# Tuning an antibody Fv against a DUF2492 family protein

The target was a DUF2492 family protein: MSQSVHGHEVMEMMLAQGGQFTRASLKQAMAKRFGAEARFHTCSASEMDAEALIDFLAARGKFIDSAEGFQTRADKICNHG

The starting Fv, with heavy (H:) and light (L:) chains each numbered sequentially, was: VH: EVQLVESGGGLIQPGGSLRLSCAASGLTSDFYLMSWVRQAPGKGLEWVSVILQSGQTYYADSVKGRFTISRDNSKNTLYLQMNSLRAEDTAVYYCAREKNGDISWGQGTLVTVSS VL: DIQMTQSPSSLSASVGDRVTITCQASQDISDDLNWYQQKPGKAPKLLIYDATTLQTGVPSRFSGSGSGTDFTFTISSLQPEDIATYYCQQAATFKTTFGQGTRLEIK

Predicted starting complex, target first:
């Protein structure tokens, strides 16, 4: 059945693809990888769409900004550990 | 530098309604959260509500169903509509903007709910 | 929801003393824990984020430690200007929550 995608999977996808993202390119990558209708969560989270997850991660310091866009901070991936 | 100025506080009777505004300047980033945090006199900080850049909203249980957070992007203004006010809603209300782990705060506006 | 239990609720110390404040989360929040200073009539000021990282411009006498559920905030040598109330905040969720606060006074 349709299930929520953990935010750490999004951050792992970002690291695996490499390079830099914009809000639009990350949303597109998430739709491509997880489906346009995918829902997302974090360690303590509510169900989120892709835009909400991106906003949460960005606001809570999970991204490193650059002139070309942003990439996730590998040390900030939330998991069982 | 982000500047946040709250307004609209005042004295209101229980059961009444009040709308707070937060005028923001210096918001040039694509990614941030805007929130309301309140502090009752002599008490600690209590998160009230957040609106995401996407427009999605979340509320503390103590205000859910009574308060509505909203934003007018053309005016760079955040709002908090407060309905069915209770004495325990008396507080200084702060507007806050959160980006990349950093938080900018306004000066606060006082709401007093008293009969 | 994640509850943050902060202690002590108040303390009094002398200039030069080492001051320690603790914060306990009701569930694992990793290092998503912030510390704030608030002086009377002012908005809170972020001192430490991600449990241990000092915000730019914050004096090095302030430090934070811990992860998971147990966190500690330390002032290594108390100064007169450190009179304030201090708060922890979990930032692991949208519904961020604060500790009850610790009122610090100079005796």
């Amino acid at each position: 059945m349709s299930q929520s995608v953990h935010g750490h999977e999004v951050m792992e996808m970002m690291l695996a693809q490499g390079g830099q993202f914009t809000r639009a390119s990350l949303k597109q990558a998430m739709a491509k990888r997880f489906g346009a209708e995918a829902r997302f969560h974090t360690c303590s989270a509510s169900e989120m769409d892709a835009e909400a997850l991106i906003d949460f991660l960005a606001a809570r310091g999970k991204f490193i900004d650059s002139a070309e866009g942003f990439q996730t901070r590998a040390d900030k991936i939330c998991n069982h550990g | 530098e982000v500047q946040l100025v709250e307004s609209g506080g005042g004295l209101i009777q229980p059961g009444g309604s009040l709308r707070l505004s937060c005028a923001a300047s210096g918001l040039t980033s694509d990614f941030y959260l805007m929130s309301w945090v309140r502090q009752a006199p002599g008490k600690g900080l209590e998160w009230v509500s957040v609106i995401l850049q996407s427009g999605q909203t979340y509320y503390a249980d103590s205000v859910k169903g009574r308060f509505t957070i909203s934003r007018d992007n053309s005016k760079n203004t955040l709002y908090l509509q407060m309905n069915s006010l209770r004495a325990e809603d008396t507080a200084v209300y702060y507007c806050a903007r959160e980006k990349n782990g950093d938080i900018s705060w306004g000066q606060g506006t006082l709401v007093t709910v008293s009969s | 929801d994640i509850q943050m239990t902060q202690s002590p609720s108040s303390l009094s110390a002398s200039v030069g003393d080492r001051v320690t404040i603790t914060c306990q989360a009701s569930q694992d929040i990793s290092d998503d824990l912030n510390w704030y200073q608030q002086k009377p009539g002012k908005a809170p000021k972020l001192l430490i984020y991600d449990a241990t990282t000092l915000q730019t411009g914050v004096p090095s006498r302030f430090s934070g430690s811990g992860s998971g559920t147990d966190f500690t905030f330390t002032i290594s040598s108390l100064q007169p200007e450190d009179i304030a109330t201090y708060y922890c905040q979990q930032a692991a969720t949208f519904k961020t929550t604060f500790g009850q606060g610790t009122r610090l006074e100079i005796k």

All structures and binding outcomes here are computer predictions, not measurements.

## The heavy-chain loops and their light-chain partners

With H:F31M and L:D31I, the first mutant was predicted to engage the target less well than the starting template. Neither design settled into a reliable pose, so contacts could not explain the drop.

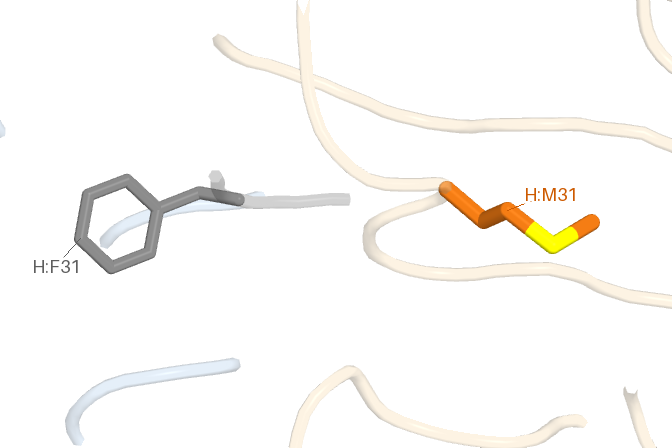
H:F31M with the old binder overlaid on the new pose, old side chain in gray and new in orange; target residues, blue in the close-ups, are too distant to appear here. Dashes in these pictures mark polar contacts in a single prediction; the discussion ignores those that don't recur across predictions.

In the H:Y32L and H:N100S mutant, the modelled interaction was about unchanged. Both side chains shrank, in CDR-H1 and CDR-H3 respectively, but the placement stayed uncertain and the template was kept.

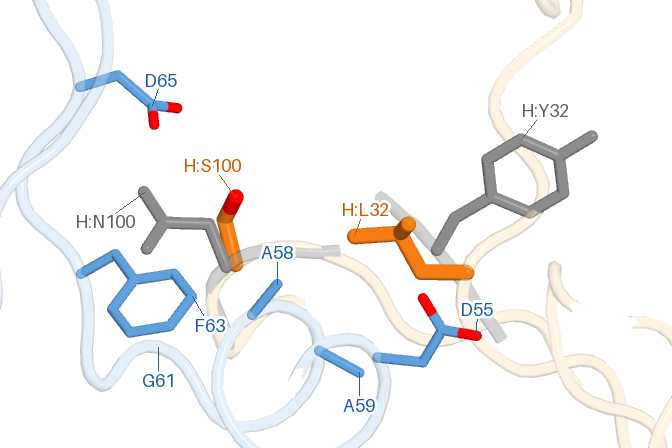
H:Y32L and H:N100S with target D55, A58, A59, G61, F63 and D65.

H:Y58S with H:G101E made the binder inferior to the template in predicted binding. These swaps removed a ring from CDR-H2 and put an acid in place of a flexible CDR-H3 glycine. Without a dependable pose, the cause was unclear.

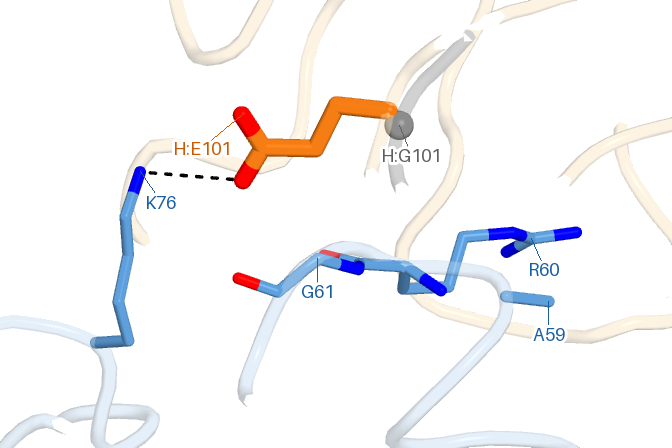
H:G101E with target A59, R60, G61 and K76.

Computed binding strength for H:S54H plus H:E98L was lower than for the template. CDR-H2 gained bulk and CDR-H3 lost a charge, but again there were no trustworthy contacts to interpret.

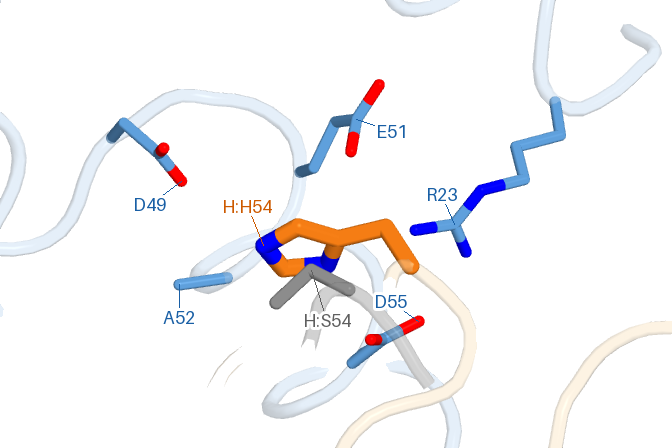
H:S54H with target R23, D49, E51, A52 and D55.

Swapped into the template, H:F31I and L:A91L boosted predicted binding, and a credible pose appeared. In CDR-H1, H:I31 nestled against target R23, D55, A58 and F70. In CDR-L3, L:L91 lay against target R60 and hydrogen-bonded to it through the backbone. Aliphatic side chains plausibly suited these patches, since even charged residues offer carbon stems to rest on. The credit could not be divided, and both swaps entered the template.

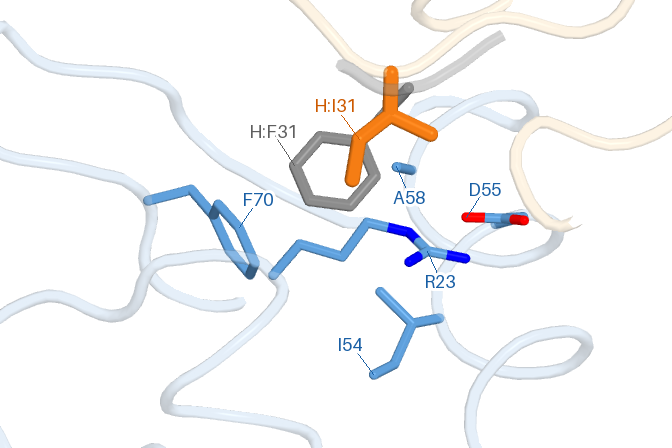
H:F31I with target R23, I54, D55, A58 and F70.

## Around target R60 and D65

Relative to the new template, L:D50F with L:L91R seemed to leave modelled complex formation about the same. In CDR-L2, position 50 traded a salt bridge with target K76 for packing on target R60 and G61. L:R91 kept the leucine's contacts but brought a positive charge close to R60. Gains and losses may have cancelled, and neither swap was kept.

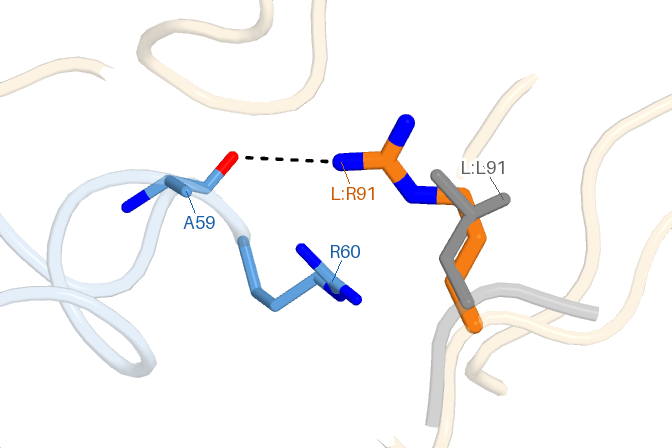
L:L91R with target A59 and R60.

When the binder took on L:D50W and L:F94E, its predicted engagement was impaired. The pose became unreliable, leaving no support for the salt bridge from L:D50 to target K76 or the packing of L:F94 on target M48 and F56. A charged glutamate would be a poor match for that greasy patch, though the bulky tryptophan could also have been responsible.

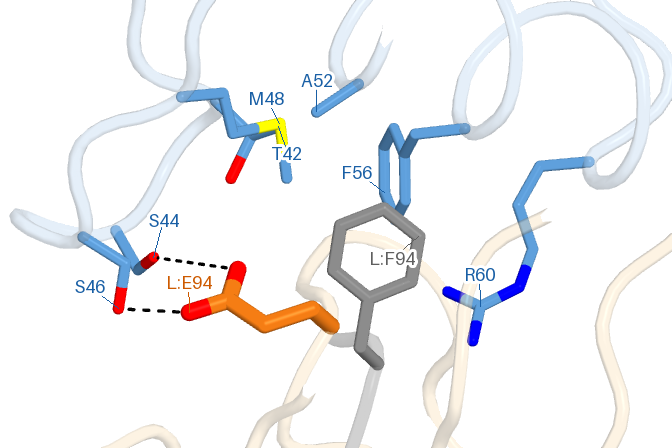
L:F94E with target T42, S44, S46, M48, A52, F56 and R60.

In the H:K99Y mutant, the computed interaction was weakened. This CDR-H3 lysine had only grazed target A59, whereas the tyrosine hydrogen-bonded to target D65. The contacts alone did not explain the decline, although losing a positive charge near an acid may have mattered.

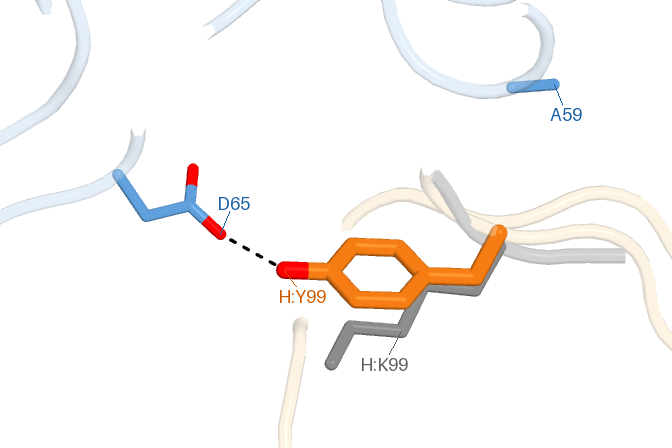
H:K99Y with target A59 and D65.

## CDR-L1 and the aromatic patch

H:D30S with L:D28N made the binder superior to the template in predicted binding. H:D30 had made no consistent contact, and the serine just brushed target D65. In CDR-L1, L:N28 kept the aspartate's backbone hydrogen bond to target S44 but no longer rested on target H80. These changes hardly accounted for the gain, but shedding two negative charges may have eased repulsion from the target's acidic residues. Both swaps were carried forward.

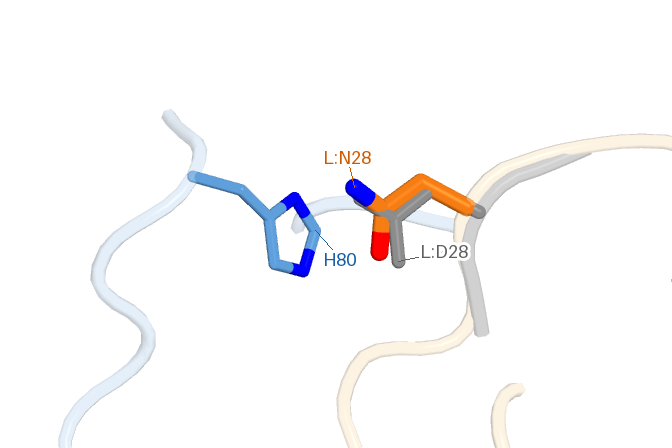
L:D28N with target H80.

Predicted binding strength for the L:D32F mutant was far higher than for the template. The CDR-L1 aspartate had formed a salt bridge with target K62, while the phenylalanine packed against target F56, R60 and K62. Nearby, L:T93 gained contact with target A45 and L:F94 with target A52, although L:D31 and L:D50 lost their salt bridges to target K76.

A ring lying among another aromatic and the long stems of arginine and lysine apparently outweighed those ion pairs, which often contribute little when exposed to water. This mutant became the template.

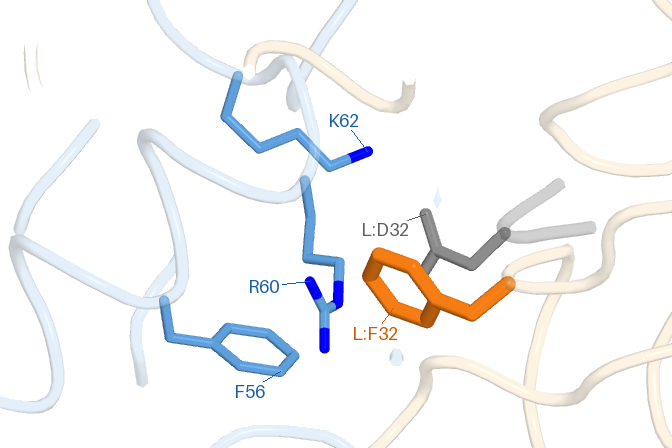
L:D32F with target F56, R60 and K62.

## CDR-H2, CDR-L3 and their neighbors

Introduced together, H:Q53P and L:T93P severely impaired predicted binding. In CDR-H2, H:Q53 had leaned on target R23 and made a backbone hydrogen bond to target D55, whereas the proline merely packed on D55. L:P93 kept its backbone bond to target R60 but lost the threonine's contacts with target S44 and A45.

The damage spread: H:S54 let go of target E51 and D55, and H:Q56 of target D49. Proline restricts the backbone and lacks an amide hydrogen, so it may have distorted the loops. A new salt bridge from H:K99 to target D65 and packing of L:S30 on target C43 did not compensate.

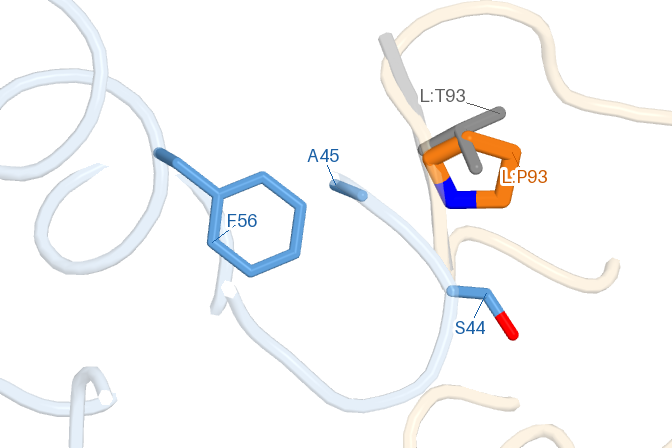
L:T93P with target S44, A45 and F56.

Compared with the template, H:I31V plus L:L91V strongly disfavored complex formation in the model. H:V31 still touched target R23, D55 and A58 but no longer reached F70, while L:V91 retained the leucine's contacts with target R60. H:N100 also exchanged its backbone bond with target A59 for a hydrogen bond to target D65. Isoleucine's extra carbon may have helped seat the heavy chain, though the pairing left that unproven.

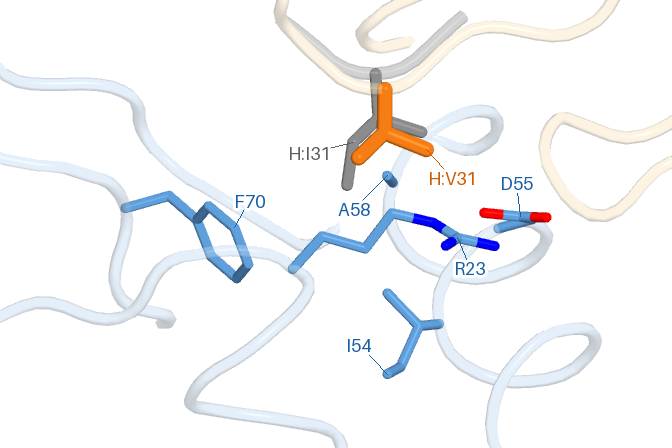
H:I31V with target R23, I54, D55, A58 and F70.

Once the binder carried H:L52D and L:F94L, its expected engagement fell sharply and no reliable pose remained. H:L52 had rested on target A52 and D55, where an aspartate would bring like charges together. L:F94 had covered target M48, A52 and F56, a patch that leucine might fill less completely. Either swap could have done the harm.

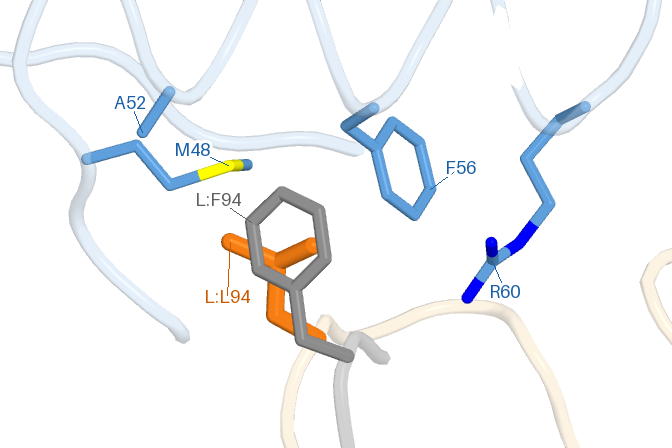
L:F94L with target M48, A52, F56 and R60.

## The rim of the interface

In the H:Q56A and L:S30L mutant, the predicted interaction was greatly weakened, and the placement again became uncertain. Alanine could not reproduce the hydrogen bond from H:Q56 to target D49. L:S30 had only skimmed target C43, and leucine may have crowded that spot, but the two effects could not be separated.

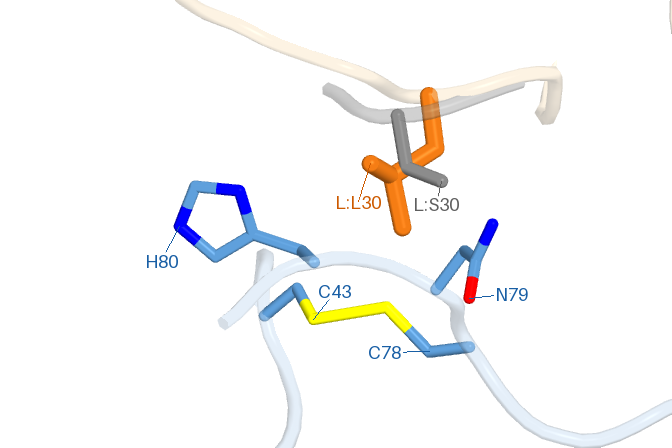
L:S30L with target C43, C78, N79 and H80.

L:F32Y left the binder on par with the template in predicted binding. Tyrosine packed on the same target residues, F56, R60 and K62, suggesting that the ring mattered and the hydroxyl added little. The template kept phenylalanine.

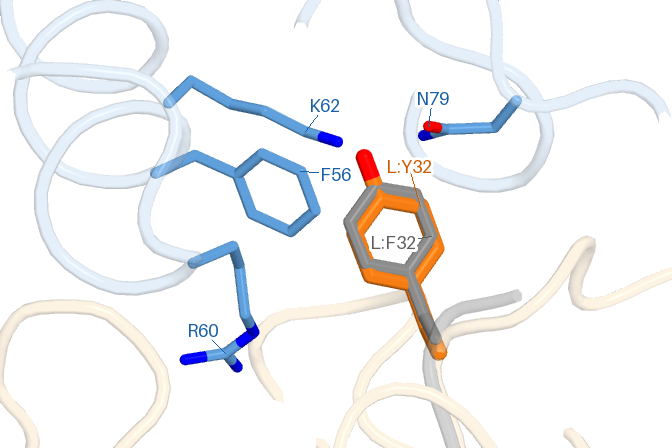
L:F32Y with target F56, R60, K62 and N79.

Modelled binding strength for H:S54N with L:N28S was lower than for the template. H:N54 still packed on target E51 and gained a hydrogen bond to it, but lost the serine's backbone bond to target D55. L:S28 kept the backbone bond to target S44. The lost link to D55 was therefore the most visible suspect, though it was not tested alone.

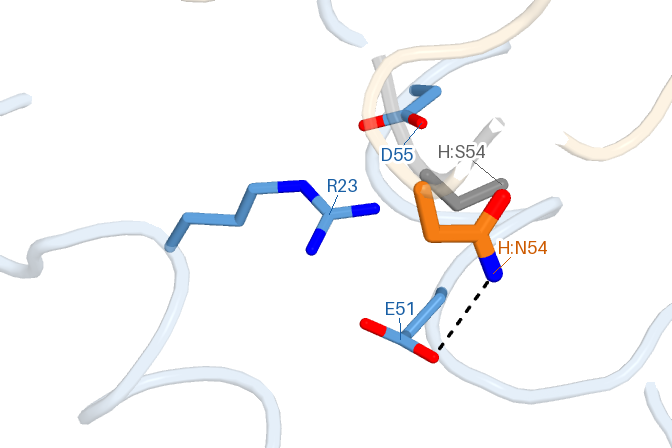
H:S54N with target R23, E51 and D55.

## What this target wants

The best design combined H:D30S, H:F31I, L:D28N, L:D32F and L:A91L. It had a confidently modelled interface and was predicted to bind far better than the starting Fv.

Its sequence was: VH: EVQLVESGGGLIQPGGSLRLSCAASGLTSSIYLMSWVRQAPGKGLEWVSVILQSGQTYYADSVKGRFTISRDNSKNTLYLQMNSLRAEDTAVYYCAREKNGDISWGQGTLVTVSS VL: DIQMTQSPSSLSASVGDRVTITCQASQNISDFLNWYQQKPGKAPKLLIYDATTLQTGVPSRFSGSGSGTDFTFTISSLQPEDIATYYCQQLATFKTTFGQGTRLEIK

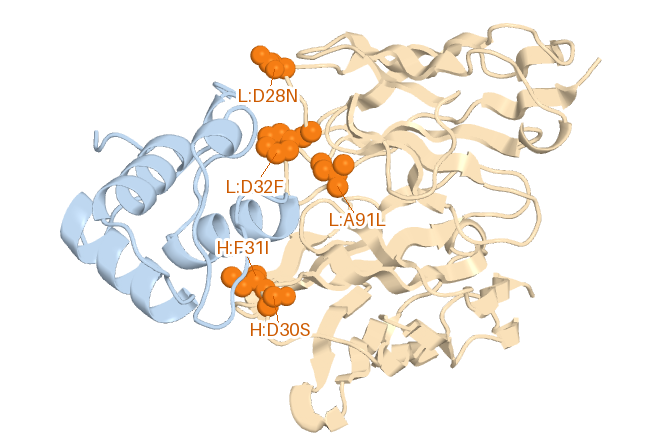
The final complex, with the target in pale blue, the binder in pale orange and side chains that differ from the start as orange spheres.

The predictions favored nonpolar packing along the target helix spanning E51 to R60. The clearest preference was an aromatic ring at L:32, phenylalanine or tyrosine, against target F56, R60 and K62. With evidence from paired swaps only, they also favored isoleucine at H:31 reaching target F70, leucine at H:52 over target A52, phenylalanine at L:94 on target M48 and F56, and a long side chain such as leucine at L:91 beside target R60.

Polar contacts framed this packing. The backbones of H:Q53 and H:S54 held target D55, H:Q56 bonded to target D49, and H:N100 and H:G101 paired backbone to backbone with the target around A59. Target R60 received a salt bridge from H:E98 and backbone bonds from L:L91 and L:T93. Neutral residues at H:30 and L:28 were preferred, as a pair, to aspartates.

The predictions argued against mutants that put prolines at H:53 and L:93, trimmed the nonpolar anchors or replaced them with acids. The salt bridges to target K62 and K76 appeared dispensable, and new polar bonds to target D65 or E51 were not enough to improve a design.